# An antibody Fv against a HicA family toxin

The Fv described here covered a surface of a bacterial type II toxin-antitoxin system HicA family toxin, formed by the N-terminal loop and neighbouring helices that carry both hydrophobic and charged side chains. All structures and binding effects were predicted by computation, and none was measured.

Target sequence: MVPNTKHGLKKLETLAKELGYTVRYEKGNFQSGYCLVESRKVAIINKFFDTEARVTCLLDILSQYRTPEAEPQLSPPSEKLWEKLKPFLGIRDPEEE

Starting design: VH: QVQLQESGPGLVKPSETLSLTCTVSGFSVSDYDNHWVRQAPGKGLEWLGVIEKDGEIDYNTPFTSRLTISVDTSKNQFSLKLSSVTAADTAVYYCARIGQRALDHWGQGTLVTVSS VL: EIVLTQSPDFQSVTPKEKVTITCRASQSVYLGLHWYQQKPDQSPKLLIKHANTLESGIPSRFSGSGSGTDFTLTINSLEAEDAATYYCQQLLFAPATFGQGTKLEIK

This is the structural model for those sequences.
């Protein structure tokens, strides 16, 4: 399960990086708490958010992931986490409808 | 055939420790996330905690100081210990396994009564 | 902690009628919402996983829908054997939580 802890946050940050996202924490007044530049996979999260709010932002960002034809190689911990998250986030492979 | 079976004392005195074991068959306890759930008589389901296949443990917040979940891979078992019990801990205790991110297999449950 | 609120708490229904049970989450759980059936003196039984996926061996009269915070379990043509208590559950966020339950009785 996804814990709202610093350890869980670090796992999500690592997964996002391996999926091709650049995650930055910056001062800003974003309506969703983050800004996503989808074409460049740049995610900017409010740096004043606590651990729980950052976890929520990362899950929202990951829920928008579109699997490319050439899927990136994930480290074993990230692959395990991603496979747990995919069905909850509704992530579909490009070979599916 | 996947099976889970709870075992342990059906009666526990107040202030003592409730101890239960779930024996699993048809799968290895180390390959799945294994959960404890309880249900007080006439009440709803209450999640207690999980021991994940990677050894990580999460407890429900009210139980963090009293609950210990452990695994014994050589016996294909996982266990629950709940210390300092009161009558409020009287419940049917279930063990369950996660499959495809939902609790797809459950034990039959065991009633534990906390009474003098 | 994510609170799941079911509606109704109780419903008495005539066989062959359509039954709808709702579950509302206090924050988004995406598709991470599951439905269980529990008959008296029995263990819970998984019906629907990931909001809308029917578990193997469950009759097709059961279906689930929704995502995010609002979810529905539907029984299209109720049968007498469907008399039970139904629970929604989320397992995405620790701690896992259940709804309070919906008891269905058959007239």
């Amino acid at each position: 399960m996804v814990p709202n802890t610093k350890h869980g946050l670090k796992k999500l940050e690592t997964l996002a990086k391996e999926l091709g996202y650049t995650v930055r924490y910056e001062k800003g007044n974003f309506q969703s708490g983050y800004c996503l530049v989808e074409s460049r996979k740049v995610a900017i999260i409010n740096k004043f958010f606590d651990t729980e709010a950052r976890v929520t932002c990362l899950l929202d960002i990951l829920s928008q992931y579109r699997t490319p034809e050439a899927e990136p190689q994930l480290s074993p911990p990230s692959e395990k986490l991603w496979e747990k998250l995919k069905p909850f986030l509704g992530i579909r492979d490009p070979e599916e409808e | 055939q996947v099976q889970l079976q709870e075992s342990g004392p059906g009666l526990v005195k107040p202030s003592e420790t409730l101890s239960l074991t779930c024996t699993v068959s048809g799968f290895s306890v180390s390959d799945y996330d294994n959960h404890w759930v309880r249900q007080a008589p006439g009440k709803g389901l209450e999640w207690l905690g999980v021991i994940e296949k990677d050894g990580e443990i999460d407890y429900n917040t009210p139980f963090t100081s009293r609950l210990t979940i452990s695994v014994d891979t050589s016996k294909n078992q996982f266990s629950l210990k709940l210390s300092s019990v009161t009558a409020a801990d009287t419940a049917v205790y279930y063990c369950a396994r996660i499959g495809q991110r939902a609790l797809d297999h459950w034990g039959q449950g065991t009633l534990v009564t906390v009474s003098s | 902690e994510i609170v799941l609120t079911q509606s109704p708490d109780f419903q008495s229904v005539t066989p062959k009628e359509k039954v709808t049970i709702t579950c509302r989450a206090s924050q988004s759980v995406y598709l991470g919402l599951h439905w269980y059936q529990q008959k008296p003196d029995q263990s819970p039984k998984l019906l629907i996983k990931h909001a809308n996926t029917l578990e193997s061996g469950i009759p097709s009269r059961f279906s689930g829908s929704g995502s995010g915070t609002d979810f529905t379990l539907t029984i299209n043509s109720l049968e007498a054997e469907d008399a039970a208590t139904y629970y929604c559950q989320q397992l995405l966020f620790a701690p896992a939580t259940f709804g309070q339950g919906t008891k269905l009785e058959i007239k």

Numbering is sequential along each chain. Binder residues are marked VH or VL, and unmarked residues belong to the target.

In the starting model, VL L92 and VL A94 made backbone hydrogen bonds with target V2, while VH W47 and VL A94 lay against M1. VL Y30 and VL F93 shared L59, and VL L31, VL H50 and VL L92 surrounded F88. Acidic VH residues formed salt bridges with K11, K80 and K84. Each mutant was built on the running best, initially this design, and compared with it.

## The light-chain contacts and the acidic CDR-H2 loop

With VL Y30S and VL G32L, predicted affinity fell sharply. The tyrosine had rested on L59, S63 and L89 and hydrogen-bonded to D60, while the glycine had grazed F88. The mutant could not be placed reliably, so loss of the ring and crowding near F88 were only possible explanations.

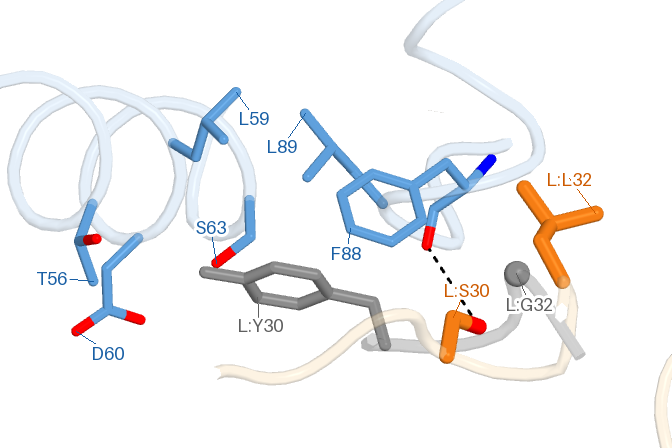
VL Y30S and VL G32L near target L59, D60, F88 and L89, with old side chains gray, new ones orange and target residues blue. Dashes in these pictures mark polar contacts in a single prediction; the description keeps to bonds found in a majority of the models.

The mutant carrying VH D54R and VL G32A was a much poorer predicted binder. The aspartate had formed a salt bridge with K80, which arginine would be expected to repel, and alanine added a methyl group beside F88. No dependable model of the complex emerged to separate these effects.

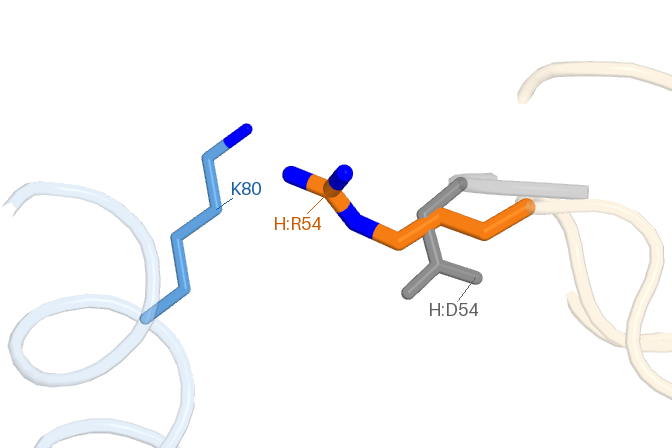
VH D54R beside target K80.

VH E56H combined with VL F93V lowered predicted affinity. These mutations removed a carboxylate that had paired with K11 and a ring that had covered V2 and L59. Either loss could have mattered, but the binding geometry was too uncertain to assign new contacts.

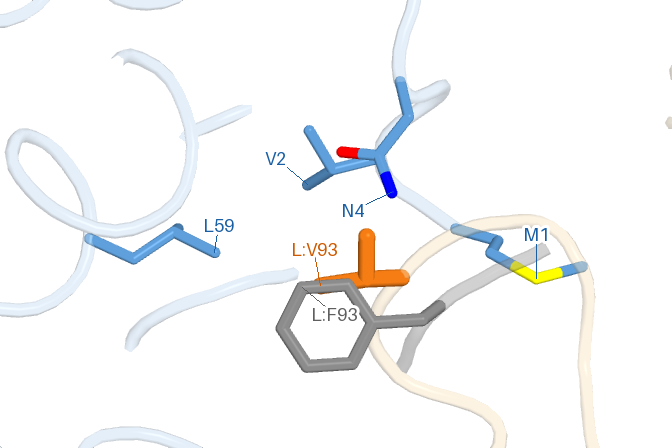
VL F93V with target M1, V2, N4 and L59.

VH E56D and VH R101F left predicted affinity about the same. The shorter acid scarcely reached K11, whereas phenylalanine in CDR-H3 settled against K84, P87 and F88, where arginine had made little contact. Added packing may have offset the lost salt bridge, or neither mattered much. The mutations were not retained.

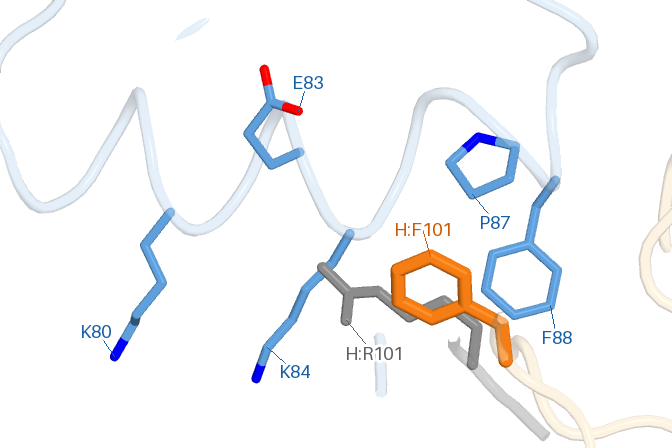
VH R101F with target K84, P87 and F88.

For VH D54W with VL A94T, predicted affinity was also essentially unchanged. Tryptophan still lay against K80 but could not form the salt bridge. Threonine preserved the M1 contact and the backbone bond to V2 and also reached P3, possibly compensating. The starting design remained the running best.

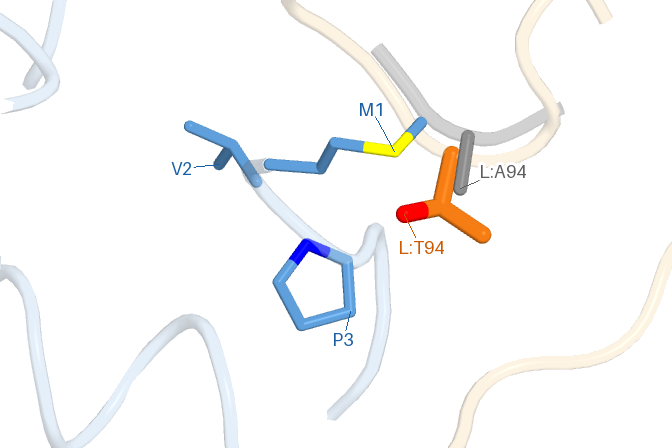
VL A94T beside target M1, V2 and P3.

Pairing VL G32F with VL L92T gave a far lower predicted affinity. Both original residues had bordered F88, the leucine packing against it while bonding through its backbone to V2. A bulky ring and a shorter polar side chain may have spoiled the fit around F88, although no trustworthy pose was available to confirm this.

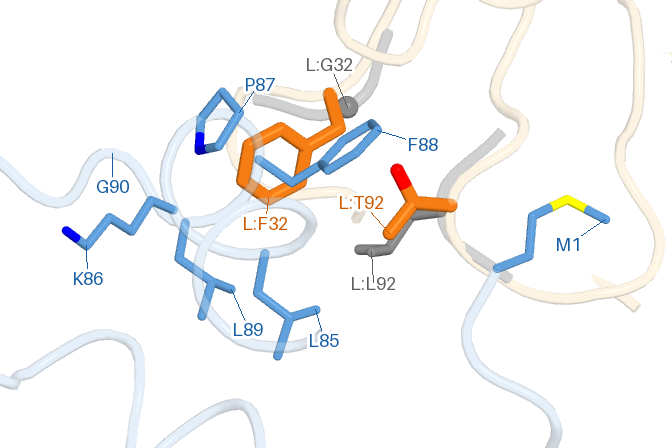
VL L92T and VL G32F laid onto the earlier design's pose, near target M1, P87, F88 and L89.

## CDR-L1 and the target helices

VL Y30F alone raised predicted affinity, and this mutant became the running best. Removing the hydroxyl eliminated hydrogen bonding to the side chain and backbone of D60, and the ring now packed against L59, D60 and L89. This largely hydrophobic site apparently suited a plain aromatic ring, perhaps because the hydroxyl's bonds did not repay the cost of removing it from water.

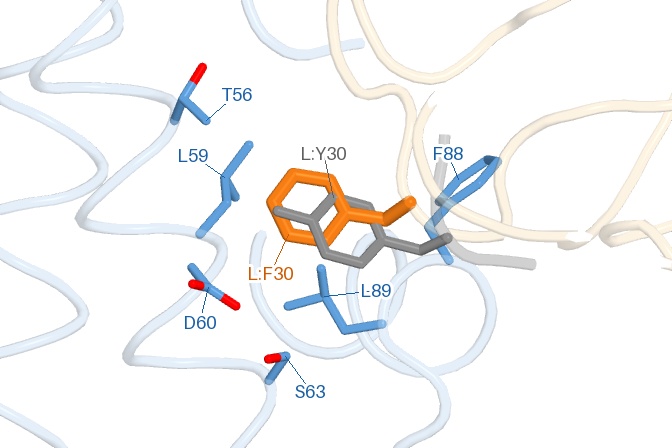
VL Y30F among target L59, D60, S63 and L89.

Predicted affinity fell when VL L31N was introduced. The backbone hydrogen bond with F88 survived, but asparagine did not reproduce leucine's packing on that residue, and VH D54 also lost its packing against K80. The position therefore seemed to contribute through its nonpolar side chain as well as its main chain.

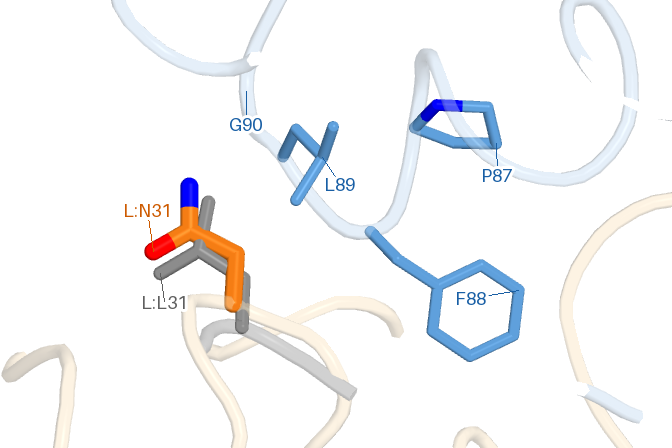
VL L31N beside target P87, F88, L89 and G90.

VL G32N together with VL L92N produced a much poorer predicted binder. Polar amides replaced the glycine and leucine next to F88, and the complex could not be modelled with confidence. Leucine, alanine, phenylalanine and asparagine at VL 32 had now all accompanied large losses, suggesting little room for a side chain, although none was tested alone.

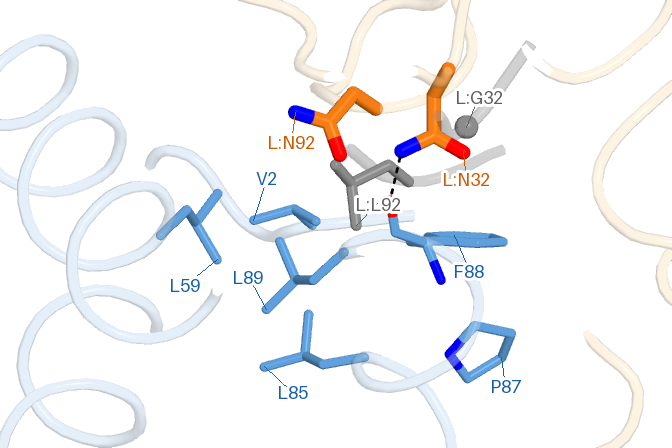
VL L92N and VL G32N near target V2, L59, F88 and L89.

On its own, VH D54R lowered predicted affinity. Arginine still touched K80, but the salt bridge gave way to closely opposed positive charges, and new hydrogen bonds from VH R101 to the backbone of E83 and K84 did not make up the loss. The drop was smaller than when VL G32A had accompanied it, further implicating that alanine, though the parent designs differed.

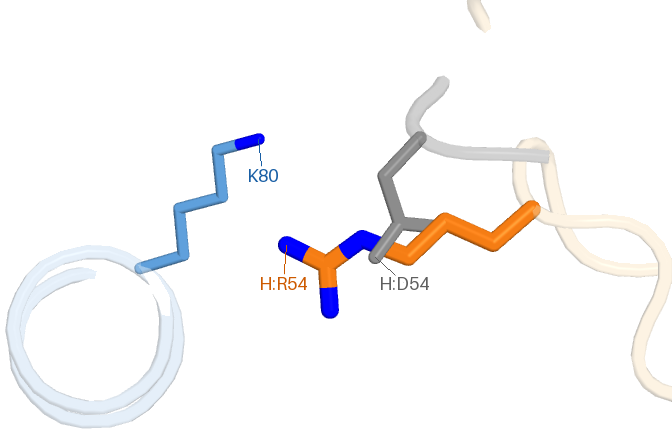
VH D54R next to target K80.

The reversion VL F30Y, combined with VL H34F, made no appreciable difference to predicted affinity. Tyrosine regained S63 and a hydrogen bond to the D60 backbone, and the new phenylalanine packed on F88, which histidine had only brushed. VH V50 also met M1, and VH R101 met K84. Since tyrosine had been the less favorable residue at VL 30, VL H34F may have compensated, but neither mutation was carried forward.

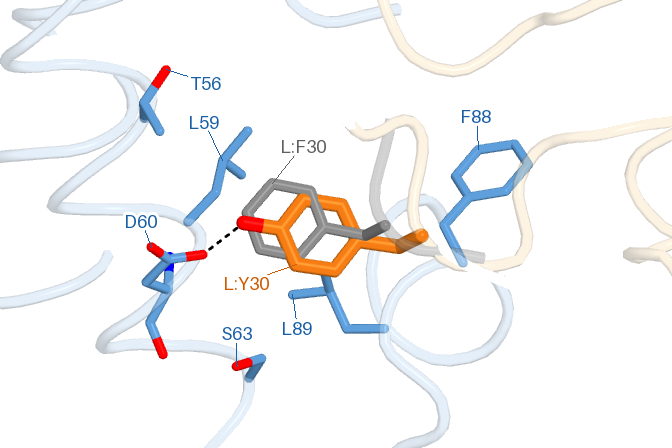
VL F30Y among target L59, D60, S63 and L89.

## CDR-L3, the target's N terminus and the adjoining lysines

Predicted affinity was lower with VH D54K and VL F93H. Lysine, like arginine, put a positive charge beside K80. In the running best, VL F93 spanned V2, N4, V55 and L59; histidine kept V2 and N4 and hydrogen-bonded to the V2 backbone, but lost the helical residues. Charge repulsion and reduced hydrophobic contact were both plausible causes.

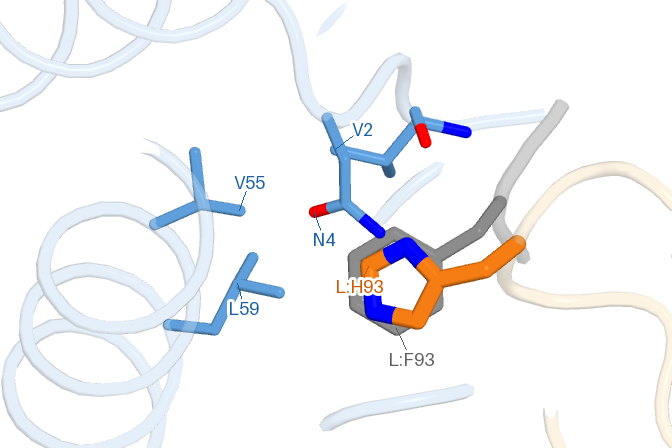
VL F93H with target V2, N4, V55 and L59.

When VL F93H was instead paired with VL A94L, predicted affinity fell steeply. Histidine now only skimmed the site that phenylalanine had filled. Leucine kept M1 and the backbone bond to V2 and added P3, but M1 lost its packing with VH W47 and its backbone bond to VH E52 while gaining contact with VL L91. Together the mutations may have shifted the target's N terminus.

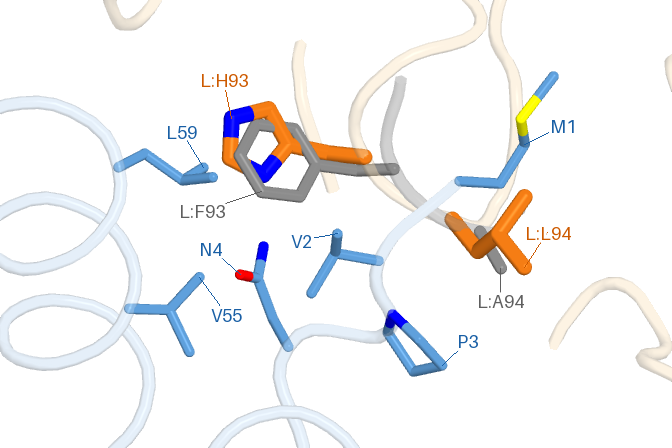
VL F93H and VL A94L with target M1, V2, P3, N4, V55 and L59.

VH D33Q and VL L91F made the Fv a poorer predicted binder. In this comparison, both aspartate and glutamine made only marginal contact with K84. Phenylalanine engaged M1 and F88 more fully than leucine had, yet the backbone hydrogen bond between VL A94 and V2 disappeared. Extra bulk may have disturbed that pairing, although removing a negative charge near K84 could also have contributed.

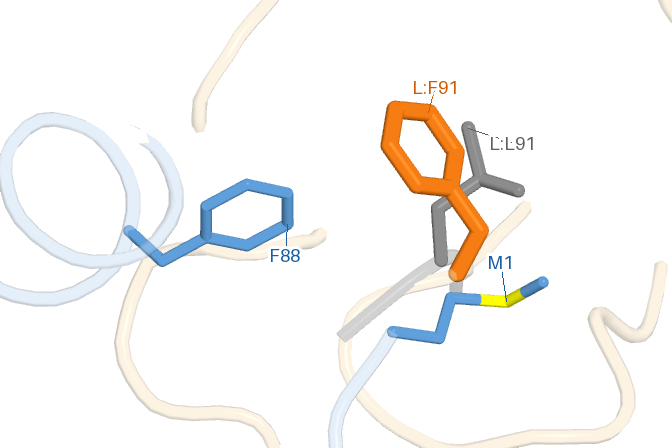
VL L91F with target M1 and F88.

The combination of VL F30R and VL F93I had a far lower predicted affinity. Arginine formed a salt bridge with D60 and a hydrogen bond with S63 and still met L89, but gave up L59. Isoleucine retained N4 and L59 without V2 or V55, and VL L31 no longer packed against F88. The new polar contacts appeared to be a poor exchange for the lost hydrophobic packing.

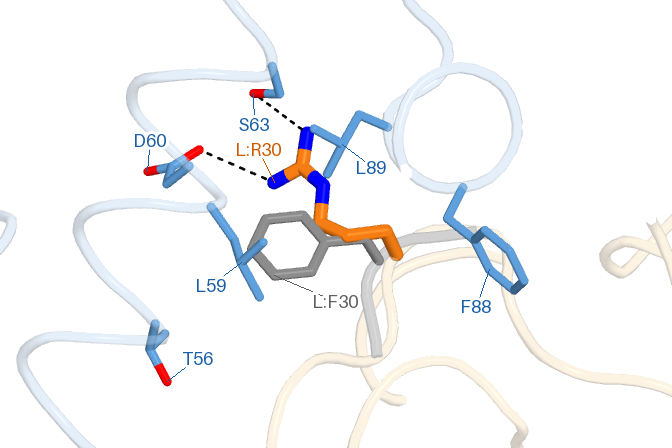
VL F30R among target L59, D60, S63 and L89.

As a single mutation, VL F93V reduced predicted affinity. Valine reached only N4, losing V2, V55 and L59. Contacts gained elsewhere, including a hydrogen bond from VL Q27 to T56, were insufficient compensation. As with histidine and isoleucine, the result suggested that a large nonpolar ring best bridged the N-terminal loop and the neighbouring helix.

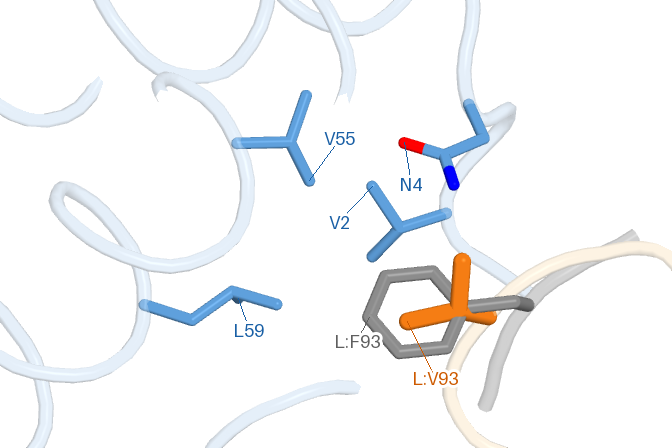
VL F93V with target V2, N4, V55 and L59.

VL A94V with VL A96S yielded a better predicted binder, which became the running best. Valine kept the backbone bond to V2 and extended the packing from M1 to V2 and P3, while serine, like alanine, hardly touched M1. Packing also appeared between VL L91 and M1, VL F30 and S63, and VH R101 and K84. Fuller coverage of the nonpolar N terminus was a likely explanation, but neither mutation was isolated.

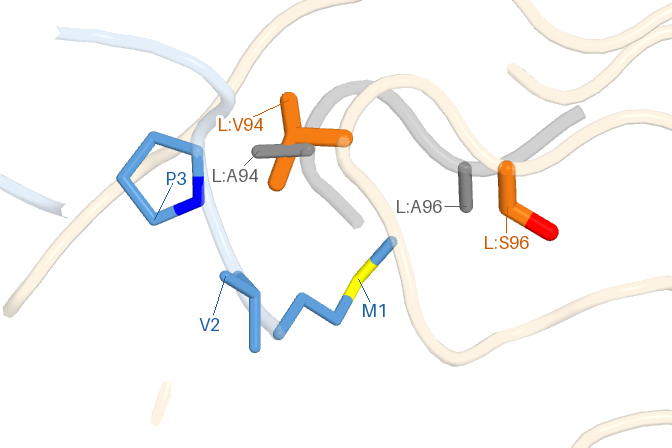
VL A94V and VL A96S beside target M1, V2 and P3.

With VH I98E and VL V94I, predicted affinity rose greatly, and both mutations were kept. The isoleucine in VL made the same contacts as valine. The glutamate in VH, replacing a residue with no persistent target contact, only just reached K84. Elsewhere, VH E52 gained a salt bridge with K80, VH E56 switched from K11 to K80, VL Q27 hydrogen-bonded to N4, and VL F30 left S63. Added negative charge near the lysines may have helped, but the mutated residues' own contacts did not explain so large a gain.

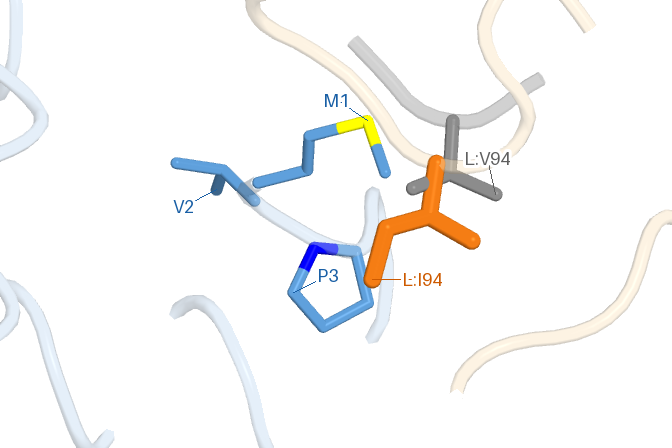
VL V94I beside target M1, V2 and P3.

## The interface as a whole

This mutant was the best design overall, with a confidently modelled interface and a far higher predicted affinity than the start. It differed from the starting design by VH I98E, VL Y30F, VL A94I and VL A96S.

Final design: VH: QVQLQESGPGLVKPSETLSLTCTVSGFSVSDYDNHWVRQAPGKGLEWLGVIEKDGEIDYNTPFTSRLTISVDTSKNQFSLKLSSVTAADTAVYYCAREGQRALDHWGQGTLVTVSS VL: EIVLTQSPDFQSVTPKEKVTITCRASQSVFLGLHWYQQKPDQSPKLLIKHANTLESGIPSRFSGSGSGTDFTLTINSLEAEDAATYYCQQLLFIPSTFGQGTKLEIK

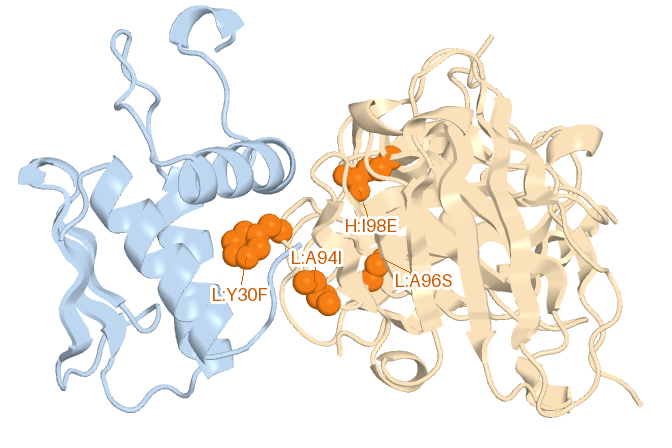
The whole final complex, with the target pale blue, the binder pale orange and side chains that differ from the start as orange spheres.

The predictions favored a hydrophobic light-chain surface beside an acidic heavy-chain patch. Phenylalanine was preferred at VL 30, against L59 and L89, and at VL 93, across V2, N4, V55 and L59. The best designs had a beta-branched nonpolar residue at VL 94 over M1, V2 and P3, with VH W47 against M1 and the backbones of VL 92 and VL 94 bonded to V2. Around F88, they retained leucine at VL 31 and VL 92 and glycine at VL 32. Acids at VH 33, 52, 54 and 56 paired with K80 or K84, with VH E98 nearby, although not every salt bridge appeared indispensable.

The predictions argued against positive charge at VH 54, a polar replacement at VL 31, and smaller or more polar residues at VL 93. On the less direct evidence of paired mutations, they also disfavored losing the ring at VL 30, adding a side chain at VL 32, and changes in CDR-L3 that unsettled the target's N terminus.